Substitutions in a minibinder for a pectinesterase inhibitor domain protein

The target is a pectinesterase inhibitor domain-containing protein from Liquidambar formosana: MKSLMSLTTIFLLISQFSVLADDNLIEKTCKQTPFYDLCVATLQNDSRSTSGNVPALGGIMVDAVAVKATELLHHIQELLKGTTDPKVKRSLKECASIYHAVRDADVPQATQAFAFGNYKFAEQAMNDAANEADTCQSKFVRSPLTVSNKNEHDLATVAASIAKFLL

The starting binder has 89 residues: SDKKKLILQLAKNIQYSLIKEYYRSADASGEDPLDEKLRKKFKKKFKKKLEEELDELKEELEEEFDDDDLEFFEKLKERFVDDDDDDDD

Predicted structure:
Amino acid sequence: MKSLMSLTTIFLLISQFSVLADDNLIEKTCKQTPFYDLCVATLQNDSRSTSGNVPALGGIMVDAVAVKATELLHHIQELLKGTTDPKVKRSLKECASIYHAVRDADVPQATQAFAFGNYKFAEQAMNDAANEADTCQSKFVRSPLTVSNKNEHDLATVAASIAKFLL
Amino acid sequence: SDKKKLILQLAKNIQYSLIKEYYRSADASGEDPLDEKLRKKFKKKFKKKLEEELDELKEELEEEFDDDDLEFFEKLKERFVDDDDDDDD
């Protein structure tokens, strides 16, 4: 009886080929951004990257911006439960309004723009989101959101850079 | 078509700009943007301002787009501004 390659071995070879092709596009795309490692890590963790083109990778990055904005809103709500300083409370509420605007306006604009090929509007929306993260950070003397605001800023900047590359 | 996608994008961008304006205005005045009374008041002003901005966009489109594209825009404007069920607004 002839020895045949197992289905497991064939599956592993196919999976390796897909990962290599996906990595090349991701690397080429992320080289156009100022946050290469963040860009690569974010896209490699999303299974949609294996079948995407550069606009699809931009859309995945916009989705990451949306997820982080939602996490920020939840974190802000938890901090508000424990905060008694009226200045900190006011600043947290201002950040909540900022991140609602990111989710309700900037994210949908960028998502639609990547899908429609109107990449200038995706760049604009994601630059706005990056600036809003910095604005939230600026509302505090000692920010309880420093790491999260920086992550959101950097994710949005990556998305904007991908949109700019497509112009 | 690519022209209809652009028209939809431009109209939606106006909506998104007005939404951001709402959050900034509520924040500047110290009001809760999730408050239902404030949202209802905003919806009223939003519809009026949206219609004005879409009429201005139409004038710009008339120079570059054909009658089929402009008809698409008018149907889109109706869905954004003149809702058949306006019971919550």

The site is mostly helical. At one end the target presents F116, N118 and F121, beside Q112 and A113. Further along come Q109, P108, A105, A101 and H100, bordered by the acidic E94, D104, D106, D128 and E132. The binder lays its first helix along this surface.

The structures and binding effects described here may be plausible, but all are computed and none is measured. Each mutant is made from the incumbent, the best design so far. Substituted residues always belong to the binder, and the partners they touch to the target.

What happens with L8N, L10Y, R24N and G30K? L8 rests on F116, R24 forms a salt bridge with E132, and L10 and G30 graze F121 and R90, respectively. The set is expected to hurt greatly, and the binder can no longer be placed reliably. Losing a charge pair and a nonpolar contact together may be responsible.

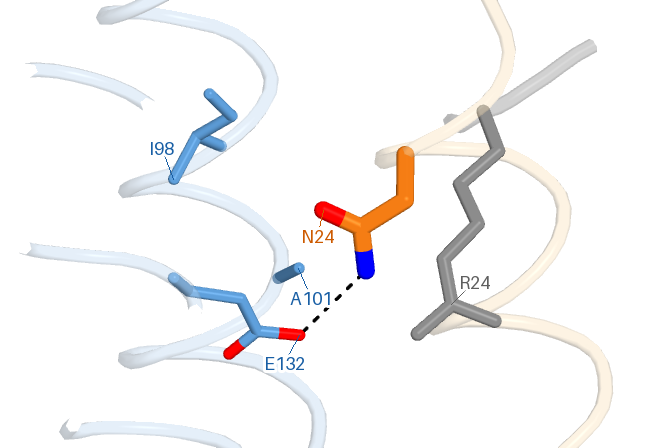
R24N is shown with the old side chain in gray, the new one in orange, and target I98, A101 and E132 in blue. Throughout, dashed lines are the polar contacts of just the one model drawn; a bond that most other predictions lack is treated as absent in the text.

How about K5A, L6K, I19L and R24D? K5 lies against F116, L6 brushes N118 and F121, I19 meets D104, and R24 pairs with E132. These too are expected to hurt badly, leaving the binding geometry uncertain. Aspartate at 24 would plausibly repel E132, though its effect is not isolated.

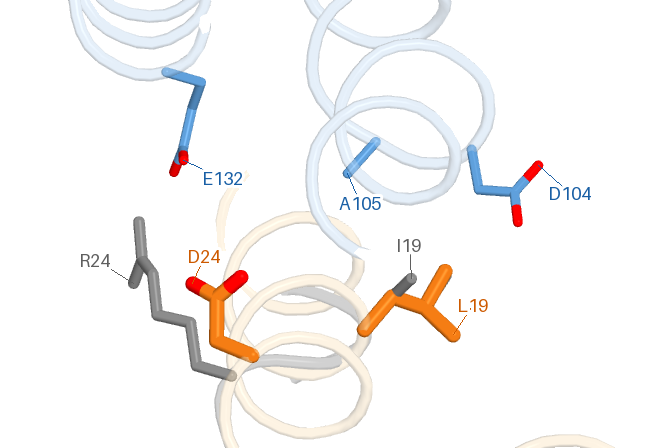
I19L and R24D are overlaid on the incumbent's pose, near target D104, A105 and E132.

Binder K20 touches A105 and forms salt bridges with D106 and D128. What if K20Q comes with K5E, D27E and L34K, at positions facing F116, E94 and H100? The combination is expected to hurt severely. No dependable complex emerges, perhaps because K20Q removes a positive charge from between the target's acids.

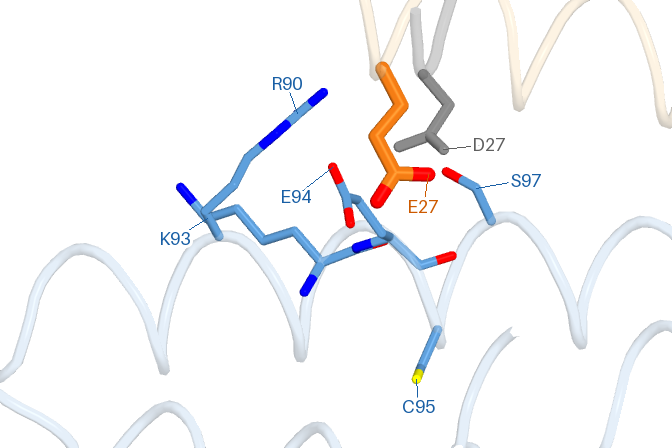
D27E is overlaid on the incumbent's pose, near target R90, K93, E94 and S97.

What do K5E, Y16F, K44E and E62A do? K5 contacts F116 and Y16 covers A105, P108 and Q109, while K44 and E62, in the second helix, have no lasting partner. They are expected to hurt greatly, and the binder finds no convincing position. Y16F removes only a hydroxyl, so added negative charge against an acidic site is another suspect.

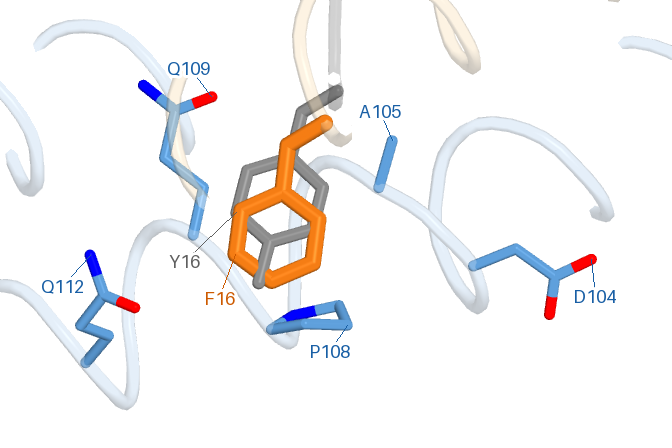
Y16F appears beside target A105, P108 and Q109.

Binder Y23 lies across H100, A101 and D104, hydrogen bonding to the last. What follows from Y23I with L6T, N13E and Y16F, where L6 skims N118 and F121, and N13 and Y16 both meet Q109? This is expected to hurt badly, with no trustworthy placement. Isoleucine lacks tyrosine's ring and hydroxyl, which may explain part of the loss.

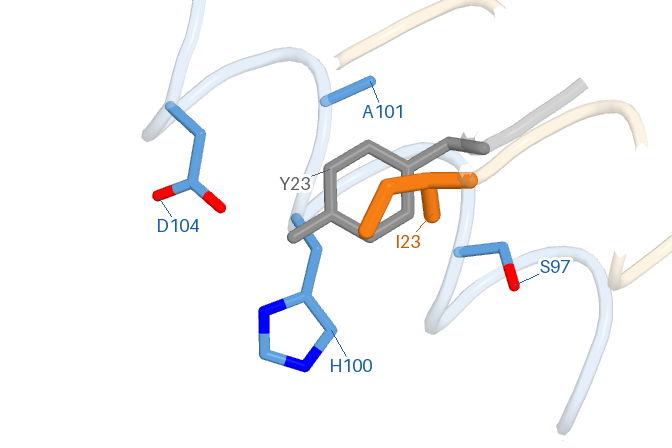
Y23I is overlaid on the incumbent's pose, near target H100, A101 and D104.

What about Y16W, enlarging the ring over A105, P108 and Q109, together with A26V, at a position without a steady partner? Binding is expected to stay about the same, and neither is kept. W16 additionally reaches Q112, but binder K12 loses its contact there, so the two effects may cancel.

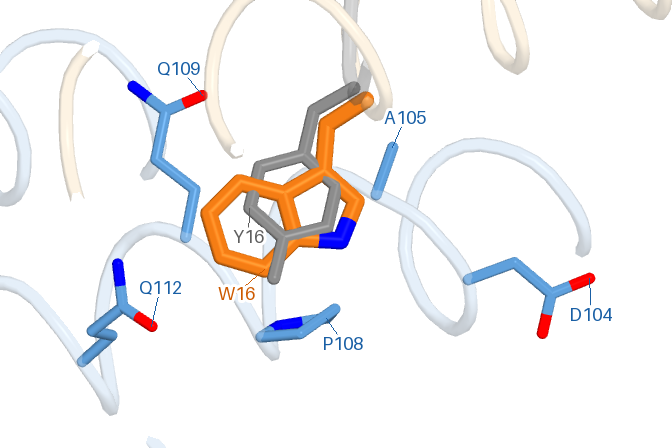
Y16W appears beside target A105, P108, Q109 and Q112.

How does a mutant with K5F, Y23L, P33Q and L34K fare? K5 meets F116, Y23 bonds to D104, and in the loop P33 grazes S97 while L34 leans on H100. The changes are expected to hurt greatly, and the complex is left unresolved. Leucine cannot make tyrosine's hydrogen bond, which is one possible cause.

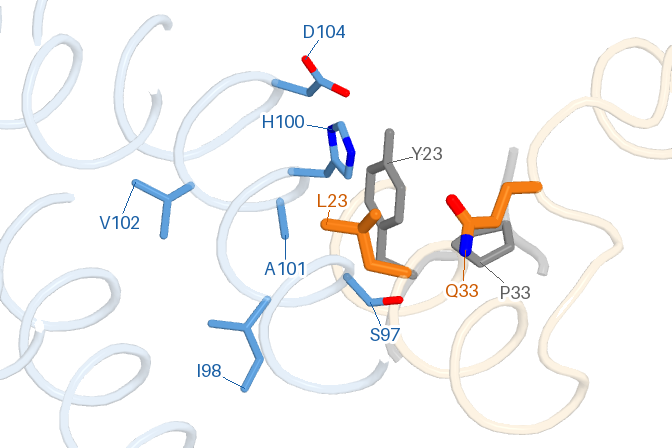
Y23L and P33Q are overlaid on the incumbent's pose, near target S97, H100 and D104.

Suppose we make only K20L and D27E, where K20 bridges D106 and D128 and D27 sits by the like-charged E94. What then? The pair is expected to hurt severely, with no reliable fit. Leucine cannot pair with acids, and the longer glutamate might worsen repulsion; either could contribute.

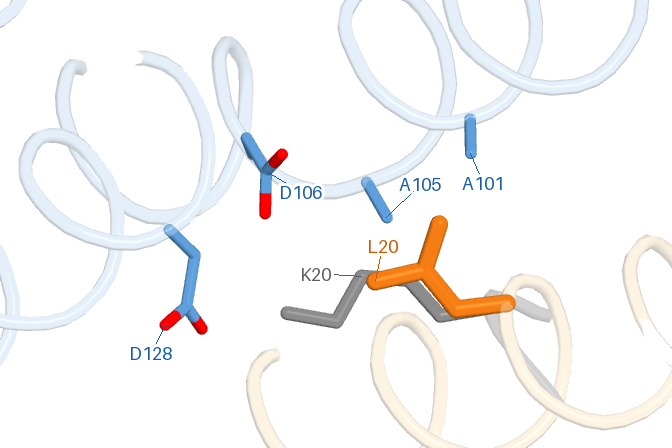
K20L is overlaid on the incumbent's pose, near target A105, D106 and D128.

Binder Q9 nestles among Q112, A113, N118 and F121 and hydrogen bonds to the A113 backbone. What comes of Q9N with K12Y, Y16M and K20Y, whose old side chains meet Q112, P108 and D106, respectively? Together they are expected to hurt greatly. No clear binding mode remains, and too much changes to single out a cause.

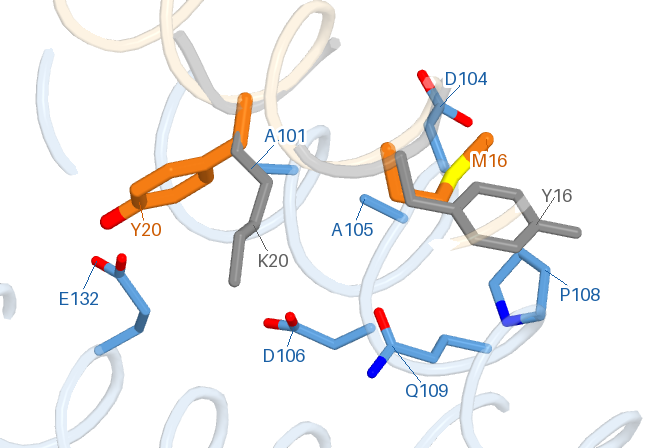
Y16M and K20Y are overlaid on the incumbent's pose, near target A105, D106, P108 and Q109.

And Q9N with just Y23S, replacing the residues bonded to A113 and D104? Again the substitutions are expected to hurt badly, leaving the binder's position in doubt. Both new side chains are polar, but they may be too short to reach the old partners.

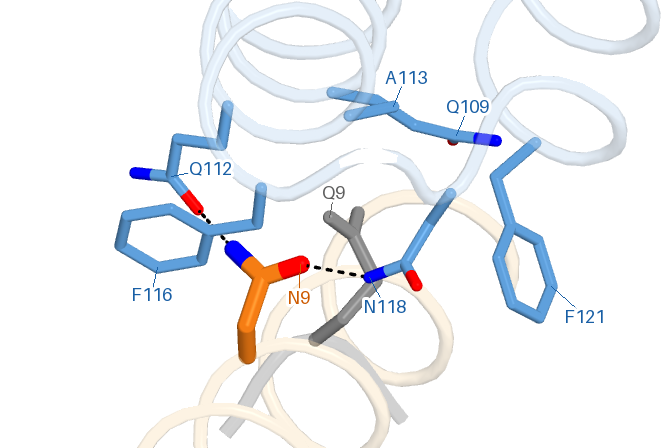
Q9N appears among target Q112, A113, N118 and F121.

What happens with L8E, Y16W, D27G and L34E? L8 rests on F116, Y16 covers the patch around P108, D27 lies against E94, and L34 touches H100. The set is expected to help, and this mutant becomes the incumbent. E8 still meets F116, W16 adds Q112, E34 only brushes H100, and G27 skims R90, E94 and S97. Since Y16W made little difference alongside A26V, relief of the repulsion from E94 is an attractive explanation, though unproven.

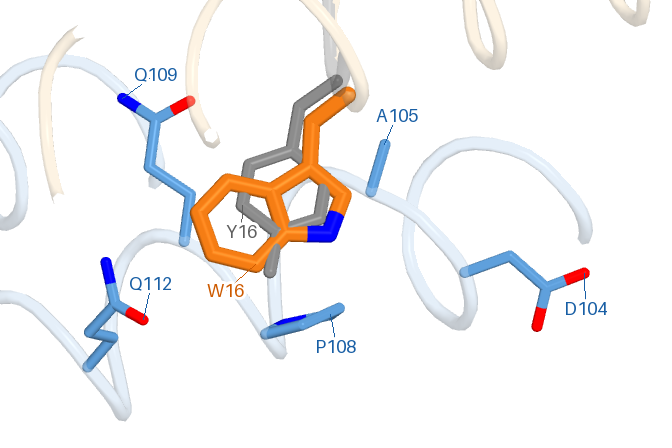
Y16W is shown against target A105, P108, Q109 and Q112.

How does this incumbent take N13Q, at the contact with Q109, and Y23N, at the contact with H100, A101 and D104? They are expected to hurt greatly, yielding no credible arrangement. Asparagine, like the other replacements at 23, probably cannot match tyrosine's reach and flat surface.

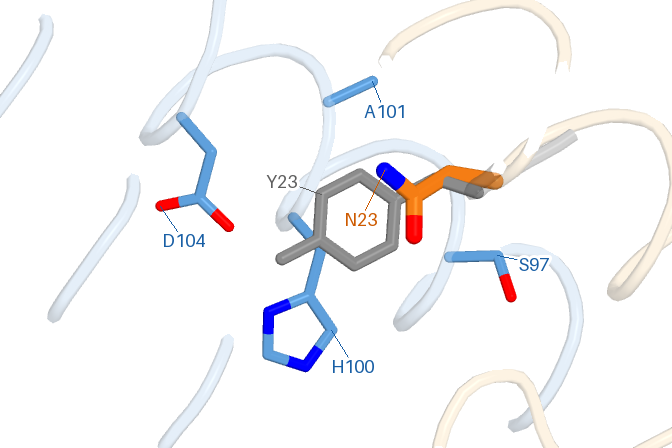
Y23N appears beside target H100, A101 and D104.

What of A26T and E34T, where the old residues lightly touch S97 and H100? Little change is expected, and the incumbent stays. The threonines keep the same faint contacts, suggesting that these positions are peripheral.

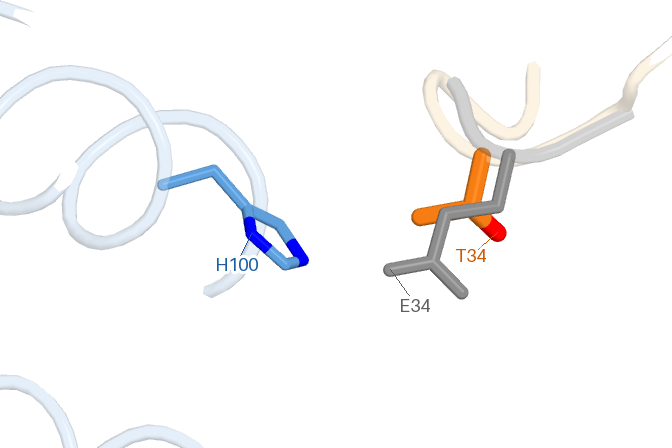
E34T appears beside target H100.

What do K5Q, W16L, R24Q and E52D bring? K5 meets F116, W16 spans A105, P108, Q109 and Q112, R24 pairs with E132, and E52 has no regular partner. They are expected to hurt. Q5 gains a hydrogen bond to the F116 backbone and binder K20 picks up E132, but L16 misses Q112 and Q24 only grazes E132. Binder E8 and Q9 also lose their packing with F116 and A113. The losses apparently outweigh the gains.

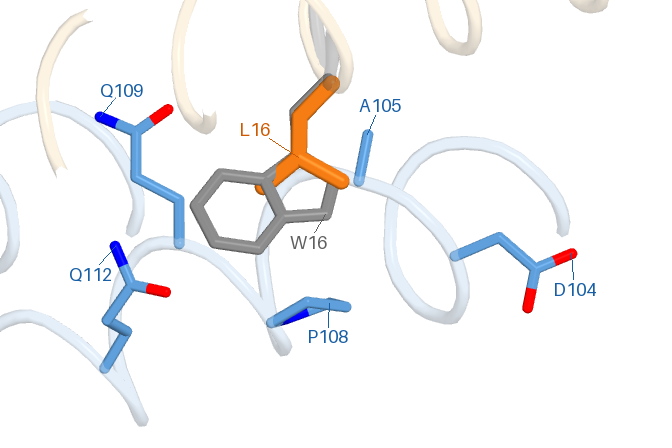
W16L appears beside target A105, P108, Q109 and Q112.

Now take Q9T and N13Q. With Q9 tucked among Q112, A113 and F121 and currently bonded to N118, and N13 against Q109, which way does it go? The pair is expected to hurt badly. Q13 bonds to Q109 and reaches F121, yet T9 makes only glancing contacts, and binder E8 and L10 slip from F116 and F121. Threonine seems too short for glutamine's place.

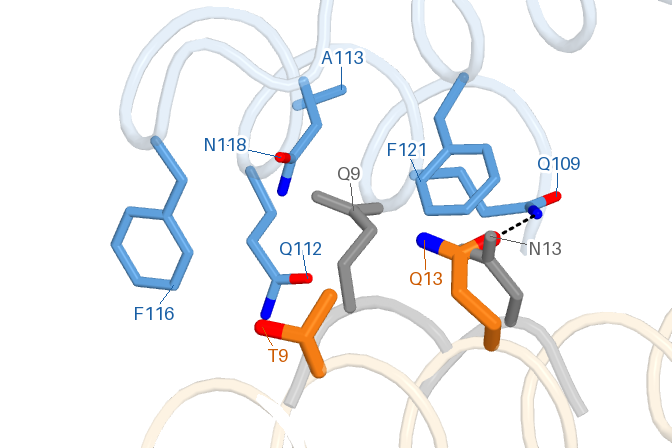
Q9T and N13Q appear among target Q109, Q112, N118 and F121.

What about L10K and I14V, when L10 now rests on F121 and I14 has no steady target contact? These are expected to help, and both enter the incumbent. K10 only brushes F121, while binder Q9 gains a hydrogen bond to Q112. A small shift of the helix might favor that bond, but the substituted residues' own contacts do not explain the gain.

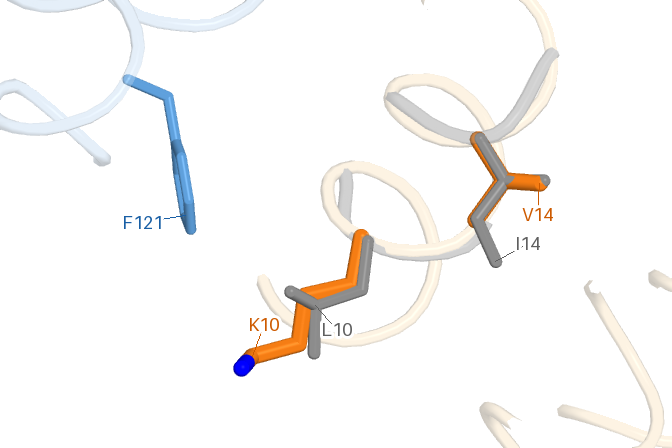
L10K and I14V are shown with target F121.

Binder K5 and E8 both lie against F116. What follows from K5E and E8L? The exchange is expected to hurt. E5 keeps F116, but L8 does not, although leucine touched it in the starting design. Binder L6 gains F121, and Q9 trades its hydrogen bonds with Q112 and A113 for one with N118. That rearrangement of Q9 may be the cost.

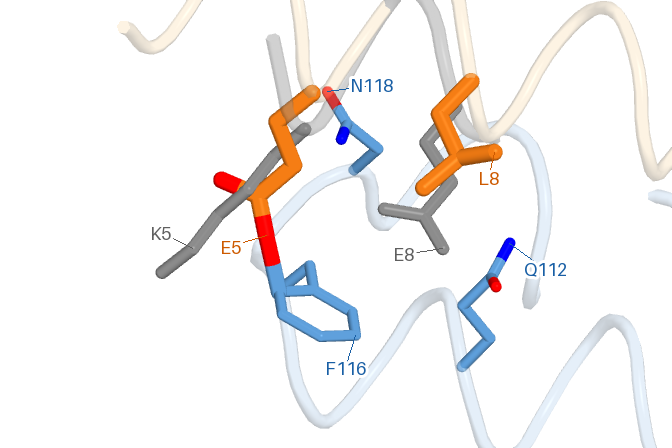
K5E and E8L appear beside target Q112, F116 and N118.

And K5E, Q9E, N13F and G27P? K5 meets F116, Q9 bonds to Q112 and A113, N13 touches Q109, and G27 skims E94 and S97. The mutant's substitutions are expected to hurt greatly. F13 adds F121, but E9 holds only a hydrogen bond to N118, E5 hardly reaches F116, and P27 has no steady partner. Binder E8 loses F116, and R24 loses a salt bridge it has acquired with D128. Glutamate lacks glutamine's hydrogen bond donor and proline can distort a helix, so both may contribute.

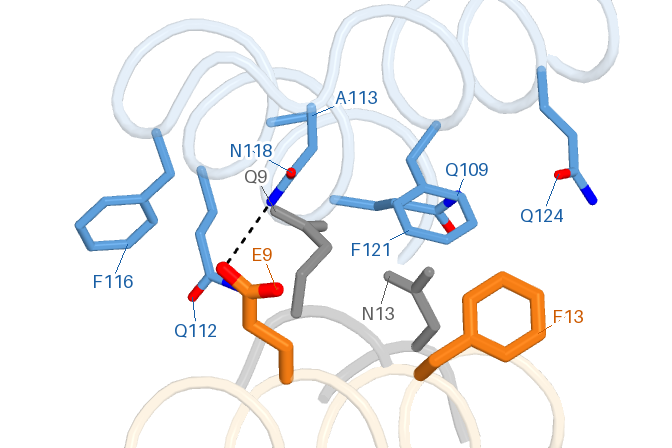
Q9E and N13F appear among target Q109, Q112, A113, N118 and F121.

The best design overall, predicted to bind better than the start, carries L8E, L10K, I14V, Y16W, D27G and L34E: SDKKKLIEQKAKNVQWSLIKEYYRSAGASGEDPEDEKLRKKFKKKFKKKLEEELDELKEELEEEFDDDDLEFFEKLKERFVDDDDDDDD

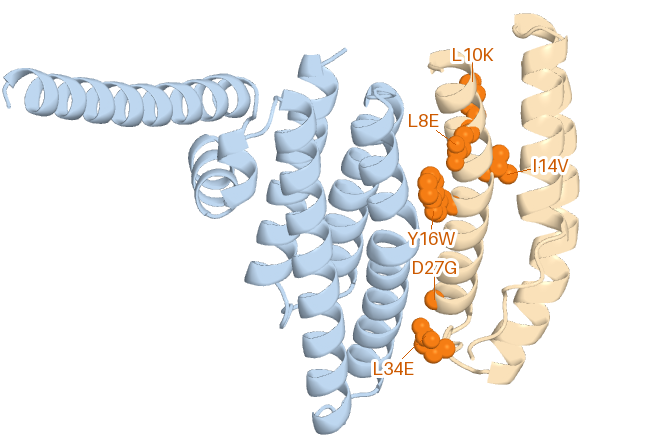
The whole complex shows the target in pale blue and the binder in pale orange, with side chains that differ from the start as orange spheres.

What, then, does this target want? The predictions favor a helix with glutamine at 9, long enough to hydrogen bond to target Q112 and the A113 backbone. They favor tryptophan or tyrosine at 16 over target A105, P108 and Q109, and tyrosine at 23, lying on target H100 and A101 and bonding to D104. Lysine at 20 and arginine at 24 answer the target's D106, D128 and E132. Binder K5 and E8 cover target F116, while K12 and N13 meet its Q112 and Q109.

The predictions disfavor designs that shorten or charge position 9, lose the ring at 23, remove positive charge at 20 or 24, or put glutamate at 5. An acid at 27, beside target E94, also looks worth avoiding, whereas 26 and 34 allow some variation. Because every mutant combines substitutions, each of these preferences remains an inference.